The target is an HPt domain-containing protein.

Target sequence: MIEPNLNYIEQLARGDDSIRQTLIQVIKDEFPDEKKEYFECLKTKNSEIIASNVHRIKHKFSILGLETSYNSAVKLEEVLRNNQSNQGLQEEFENTLAAITKYLKTI

Starting nanobody binder, numbered sequentially rather than by an antibody scheme: QVQLQESGGGLVQAGGSLRLSCAASGSIFNYRIMGWYRQAPGKEREFVATILGGRYTNYADSVKGRFTISRDNAKNTVYLQMNSLKPEDTAVYYCAVFEFSLGPFPSSSRYWGQGTQVTVSS

Structure prediction before any mutation:
């Protein structure tokens, strides 16, 4: 089950609401564009370009407390940088994107 | 580590203006939030304003529309322009820097300046 959460953001903010709100706003502003760019890059079928997008997006998995999804994204990135593909890892990555999209609407 | 030096405090009449500045030492990190907090005598320290990357700003409700935070990345300096000052703005103003890293091992560090007194007379 993919369940984004704010635990890491709360830890980083250390009880400061202004820091917490800033980190949340950065994610809300950046993630939709990063997701859109990922799907555009898939059309290029260029594994290195896609891997760069995965690399950038996976950091948002980490800050949203998605350690398992982060680790899977690391594996997907490695596969892509070796000019290979893995449908299972790609589906998992994209399911995580959808879960984050839904989650950001609730906060 | 990060050393912070505030300047620009002083005594001003109500309705007046002051500009605080805070120079930060050390290396610039991508994820460095700079800000201002204040503490009046007998009160807890309270949030005033923060800025990340020159773009993401946040203000306490009590200062919105009167105070403006900005930064000069080349000088590693944050500013607080305080307009329409009121006696209730009287406090020691502290510069703060919050540095954090993202990734599988997130961490944060928090640094405070020594403070600069702002006194607003009626």
């Amino acid at each position: 089950m993919i369940e984004p959460n704010l635990n890491y953001i709360e830890q980083l903010a250390r009880g400061d609401d202004s820091i917490r709100q800033t980190l949340i706003q950065v994610i809300k502003d950046e993630f939709p564009d990063e997701k859109k760019e990922y799907f555009e890059c898939l059309k290029t079928k260029n594994s290195e370009i896609i891997a760069s997008n995965v690399h950038r997006i996976k950091h948002k998995f980490s800050i949203l407390g998605l350690e398992t999804s982060y680790n899977s994204a690391v594996k997907l990135e490695e596969v892509l940088r070796n000019n290979q593909s893995n449908q299972g890892l790609q589906e998992e990555f994209e399911n995580t994107l959808a879960a984050i999209t839904k989650y950001l609407k609730t906060i | 580590q990060v050393q912070l030096q505030e300047s620009g405090g002083g005594l001003v009449q109500a309705g007046g203006s002051l500009r605080l500045s805070c120079a930060a030492s050390g290396s610039i990190f991508n994820y460095r939030i700079m800000g201002w907090y204040r503490q009046a005598p007998g009160k807890e320290r309270e949030f005033v304003a923060t800025i990340l990357g020159g773009r993401y700003t946040n203000y306490a409700d009590s200062v919105k529309g009167r105070f403006t935070i900005s930064r000069d990345n080349a000088k590693n300096t944050v500013y607080l322009q305080m307009n329409s000052l009121k006696p209730e703005d009287t406090a020691v103003y502290y510069c703060a820097v919050f540095e954090f890293s993202l990734g599988p091992f997130p961490s944060s560090s928090r640094y405070w300046g020594q403070g600069t007194q702002v006194t607003v007379s009626s």

All structures and binding effects here come from computation rather than measurement.

Q: Binder S107, in CDR3, only grazes target L12. If you try S107E, what outcome for binding would you anticipate?

A: Essentially no predicted change, so S107 stays. The glutamate finds no stable partner, which probably explains its lack of effect.

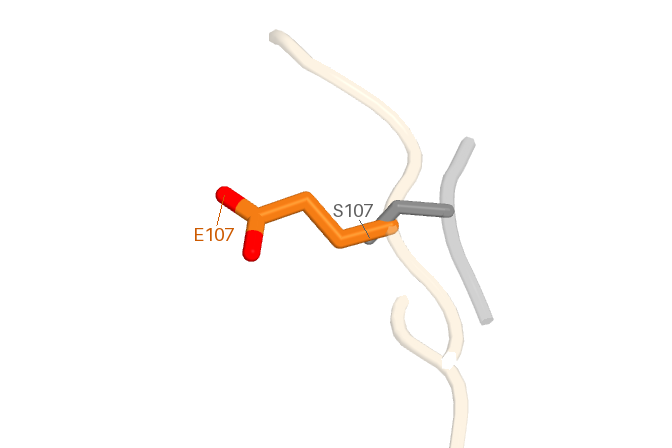
S107E, with the old binder laid onto the new pose and no target residue near enough to draw (close-ups show old side chains gray, new ones orange and target residues blue). In every panel, a dashed line is a polar contact in that particular model; some don't hold up in repeat predictions, and the text doesn't count them.

Q: Binder L102, in CDR3, rests against target I63. Does L102F weaken or strengthen the association?

A: It is predicted to strengthen it, and F102 enters the working design. The ring touches target L12 as well as I63, and binder S108 gains a hydrogen bond to target R14. The larger nonpolar side chain probably covers this hydrophobic patch more fully.

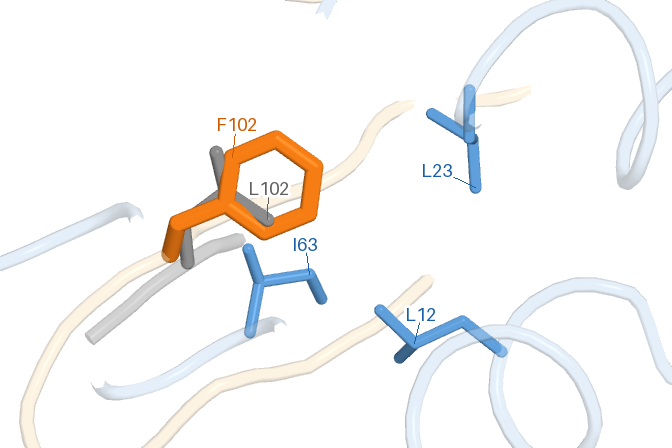
L102F with target L12, L23 and I63.

Q: Binder P106, in CDR3, lies against target Y8. What consequence does P106A have for binding?

A: Practically none in the model, and P106 stays. Alanine still touches Y8 and adds a backbone hydrogen bond to it. Binder F98 gains contact with target L12, while binder F100 and F102 lose target I19 and L12, respectively. These shifts may cancel out.

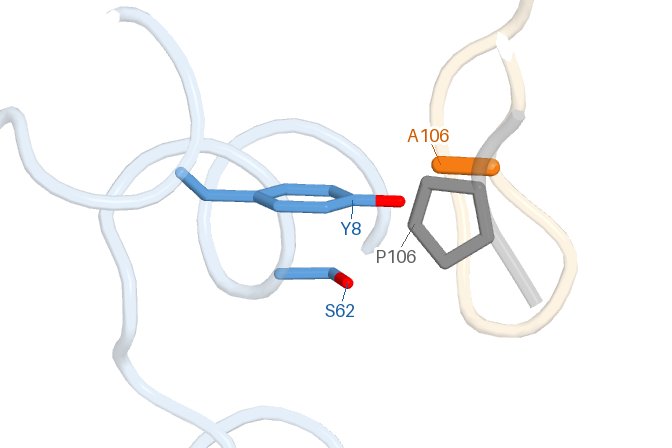
P106A with target Y8 and S62.

Q: With F102 in place, binder S107 still only brushes target L12. Does S107E now improve, impair or maintain binding?

A: It is expected to maintain it, and is not kept. Glutamate likewise only brushes L12. Binder F100 loses contact with target I19 and binder S108 its backbone hydrogen bond to target R14, apparently at little cost.

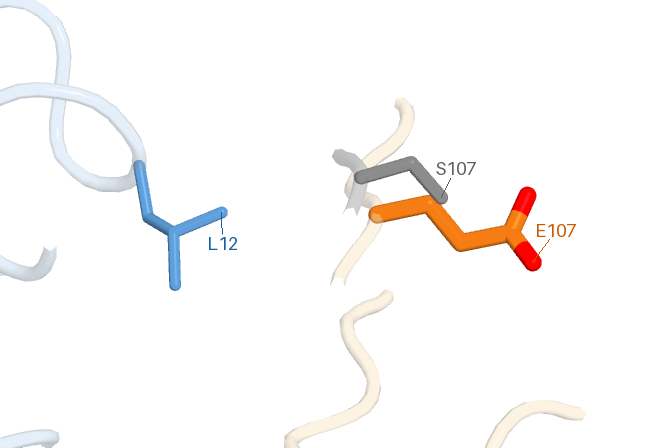
S107E with target L12.

Q: Binder F100, in CDR3, contacts target L12, I19 and L23. How does F100L affect affinity?

A: Predicted affinity decreases, so F100 stays. Leucine reaches L12 and L23 but not I19, and probably fills this nonpolar space less well than the ring.

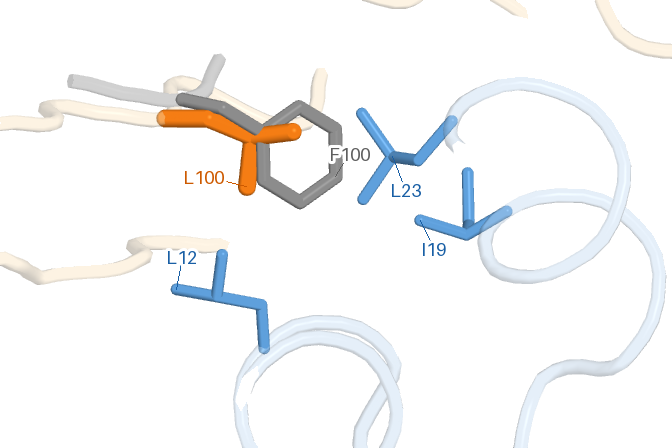
F100L with target L12, I19 and L23.

Q: Binder R110, in CDR3, hydrogen-bonds to the backbone of target A13 but sits near target R14, another positive charge. Does R110W tighten or loosen the modelled complex?

A: It loosens the modelled complex, and R110 stays. Tryptophan leans on target D16 and I19, binder S108 gains a hydrogen bond to the target's L12 backbone, and binder F100 loses I19. Arginine's polar bonding seems worth more here than added packing or relief from repulsion.

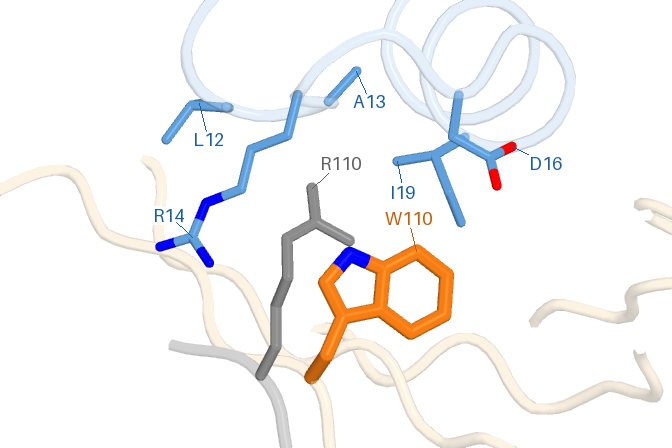
R110W with target A13, R14, D16 and I19.

Q: Binder Y31 (CDR1) touches target V26 and hydrogen-bonds to E30. Binder Y56 (CDR2) lies along target Q25, V26 and D29, hydrogen-bonding to the last. Binder P104 (CDR3) meets target Y70. What would you anticipate from Y31R+Y56R+P104A?

A: A predicted improvement, and all three mutations are kept. R31 forms a salt bridge with target E30, despite the target's positive K60 nearby. R56 forms one with target D29 and still touches V26. A104 stays against Y70 and adds a backbone hydrogen bond to target S62.

Elsewhere, binder F98 gains target L12, A13 and L23, binder F100 loses L12 and I19, and binder N58 loses its hydrogen bond to the target's S18 backbone. Pairing positive charges with an acidic stretch of helix plausibly helps, but no single mutation can be credited.

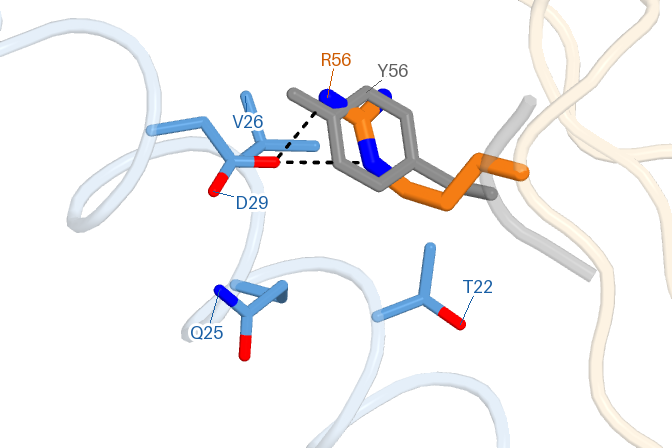
Y56R with target T22, Q25, V26 and D29.

Q: Binder I33, in CDR1, sits against target I19 and T22. Does I33F weaken or strengthen the association?

A: It greatly weakens the predicted association, so I33 stays. The ring touches T22 and L23 of the target but leaves I19, and binder F98 loses target A13 and L23. The extra bulk may disturb an already snug fit.

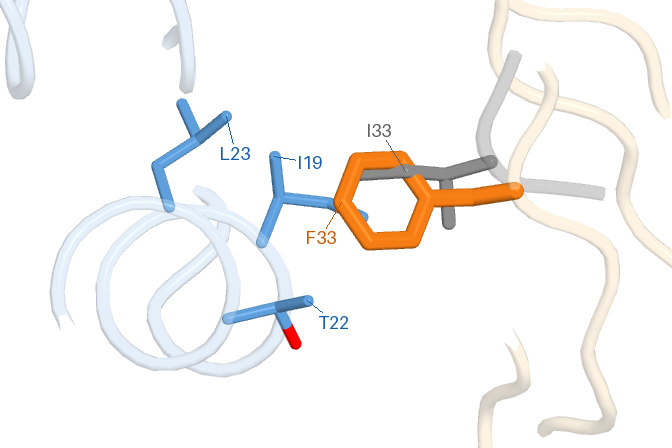
I33F with target I19, T22 and L23.

Q: Binder S109, in CDR3, has no lasting contact with the target. What consequence does S109Y have?

A: Computed binding is about the same, and S109 stays. Tyrosine makes no lasting contact either, so its ring probably has nothing to add.

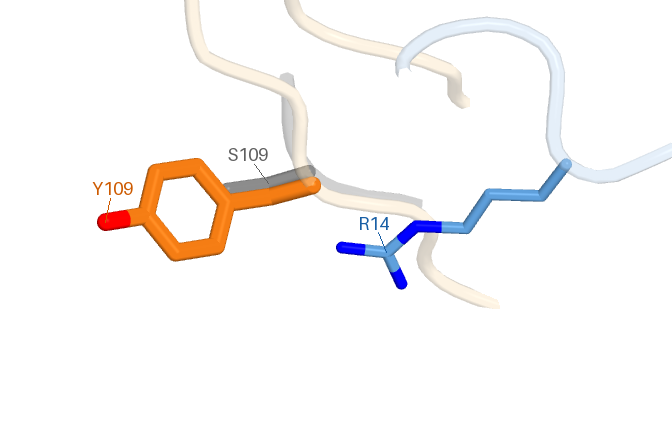
S109Y with target R14.

Q: Binder F102 now touches target L23, I27 and I63, the backbone of binder G103 hydrogen-bonds to target S62, and binder R110 forms a salt bridge with target D16. Does F102I+G103H+R110N improve, impair or maintain binding?

A: It is predicted to impair binding severely, and none of the mutations is kept. The binder can no longer be placed reliably on the target. Losing the ring, crowding the loop or removing the charge could each contribute, and this step cannot separate them.

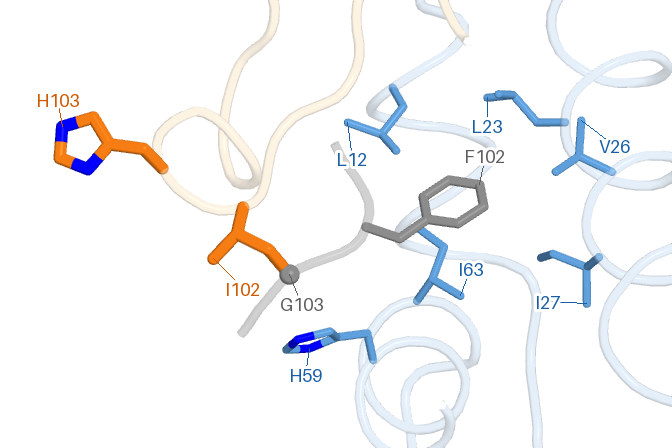
F102I and G103H laid onto the earlier design's pose, with target L23, I27, H59 and I63.

Q: Binder F100 now rests on target L23. How does F100P affect affinity?

A: Predicted affinity falls sharply, so F100 stays. The model finds no convincing arrangement of the complex. Proline removes the aromatic ring and restricts the backbone, which may distort CDR3.

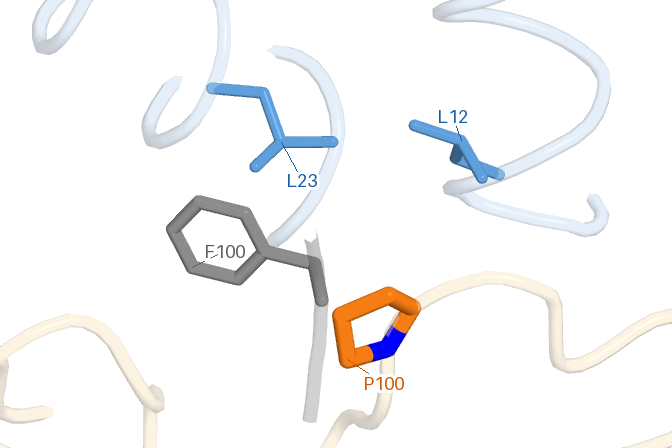
F100P laid onto the earlier design's pose, with target L12 and L23.

Q: Binder P106 now contacts target L12 and I63. Does P106S tighten or loosen the modelled complex?

A: Neither, and P106 stays. Serine only skims those residues, binder G103 loses its hydrogen bond to target S62, and binder A104 leaves target Y70. With alanine also tolerated, the proline ring seems dispensable.

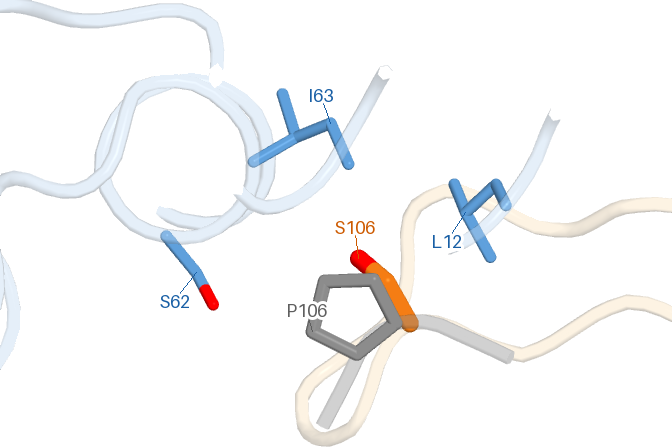
P106S with target L12, S62 and I63.

Q: Binder N30, in CDR1, makes no consistent contact with the target. What would you anticipate from N30G?

A: An improvement in predicted binding, so G30 joins the working design. Glycine has no consistent contact either, and binder F98 loses target A13. The contacts do not explain the gain.

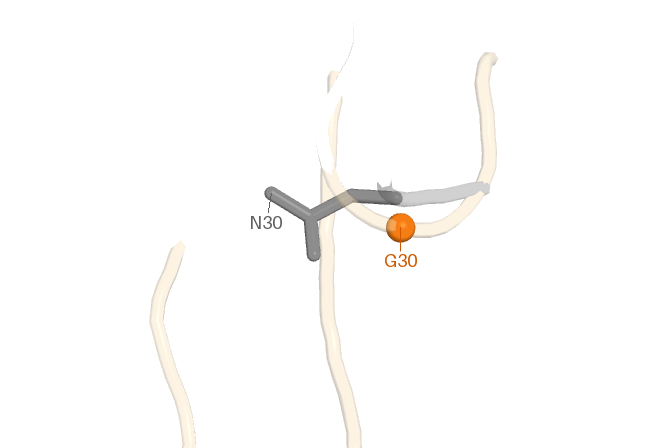
N30G, with no target residue near enough to draw.

Q: Binder S109 still lacks a stable partner on the target. Does S109V weaken or strengthen the association?

A: It greatly weakens the computed association, and S109 stays. The binder's placement becomes uncertain, so contacts offer no explanation. Since tyrosine is tolerated in an earlier step, size alone is an unlikely cause. Valine's branching next to the backbone may disfavor the loop's shape.

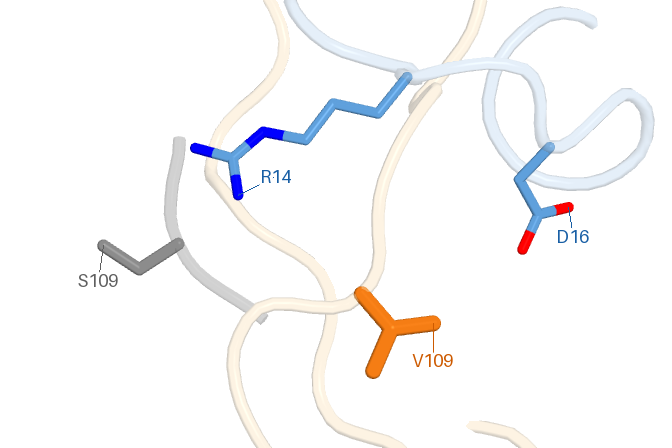
S109V laid onto the earlier design's pose, with target R14 and D16.

Q: Binder G103, in CDR3, hydrogen-bonds through its backbone to target S62. What consequence does G103A have?

A: Predicted binding is essentially unchanged, and G103 stays. Alanine only brushes target H59 and S62, but the backbone of binder A104 now bonds to S62, which may compensate.

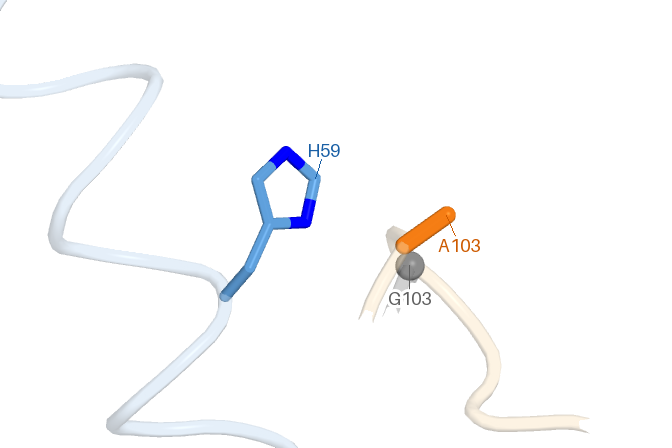
G103A with target H59.

Q: Binder T57, in CDR2, does not steadily engage the target. Does T57I improve, impair or maintain binding?

A: It is expected to improve it, and I57 is carried forward. Isoleucine has no stable target partner either, but binder N58 gains a hydrogen bond to target T22, and binder P106 meets target Y8. The benefit is probably indirect, perhaps from a small change in how the binder sits.

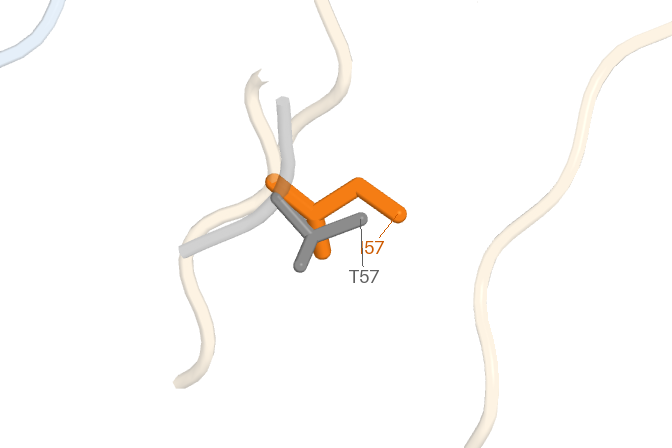
T57I, with no target residue near enough to draw.

Q: Binder F98, in CDR3, lies against target L12, I19 and L23. How does F98V affect affinity?

A: Predicted affinity decreases, so F98 stays. Valine retains only I19 and is probably too short to span this hydrophobic surface.

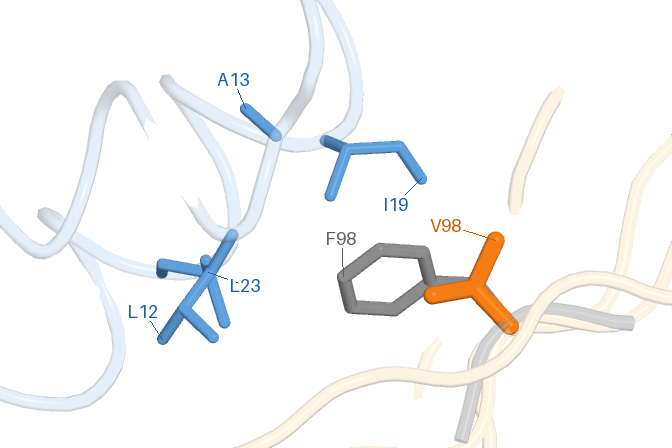
F98V with target L12, A13, I19 and L23.

Q: Binder F102 sits among target L23, I27 and I63. Does F102D tighten or loosen the modelled complex?

A: It loosens the modelled complex drastically, and F102 stays. No dependable binding geometry emerges. Burying aspartate's charge among nonpolar side chains would cost it its surrounding water without supplying a partner, a likely reason for the decline.

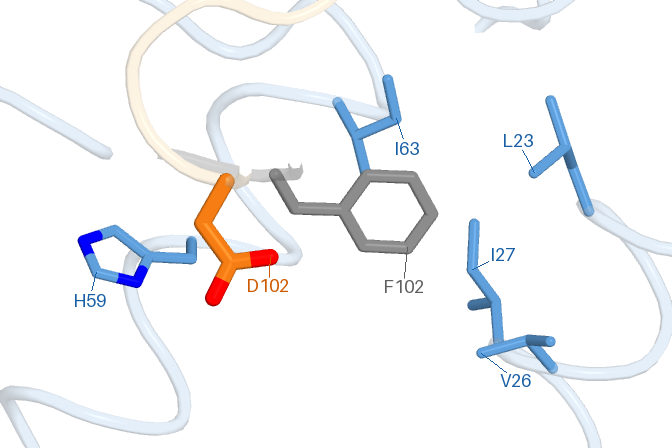
F102D laid onto the earlier design's pose, with target L23, I27 and I63.

The best design carries N30G+Y31R+Y56R+T57I+L102F+P104A. It is predicted to bind far better than the starting nanobody, and its interface is modelled with confidence.

Final sequence: QVQLQESGGGLVQAGGSLRLSCAASGSIFGRRIMGWYRQAPGKEREFVATILGGRRINYADSVKGRFTISRDNAKNTVYLQMNSLKPEDTAVYYCAVFEFSFGAFPSSSRYWGQGTQVTVSS

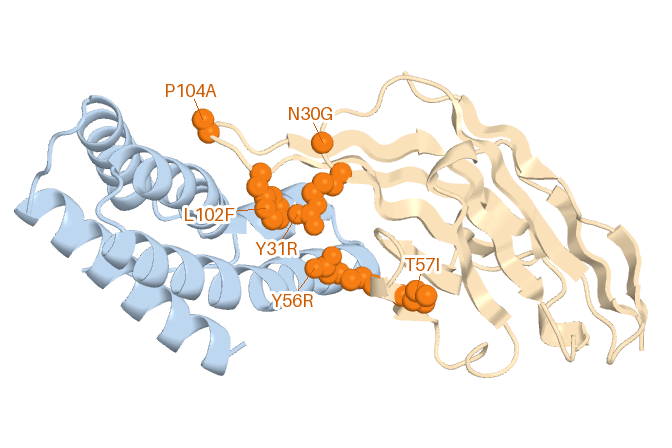
The final complex, with the target pale blue, the binder pale orange and side chains that differ from the start as orange spheres.

Against this target, the predictions favor an aromatic CDR3 core. Binder F98, F100 and F102 cover the hydrophobic helical surface formed by target L12, I19, L23, I27 and I63, and phenylalanine outperforms the smaller residues tried at each position. Binder position 33, against target I19 and T22, instead does much better with isoleucine than with phenylalanine.

Around that core, the favored design pairs binder R31, R56 and R110 with target E30, D29 and D16, respectively, although R31 and R56 are tested only together with A104. Binder Y37, N58, S108 and the G103 backbone supply hydrogen bonds. Binder G30 and I57 appear to help indirectly, while G103A and the mutations tried at 106 and 107 matter little.

The predictions argue against shrinking the binder's core rings, or placing a negative charge at 102, proline at 100, tryptophan at 110 or valine at 109, even though that last position makes no stable contact with the target.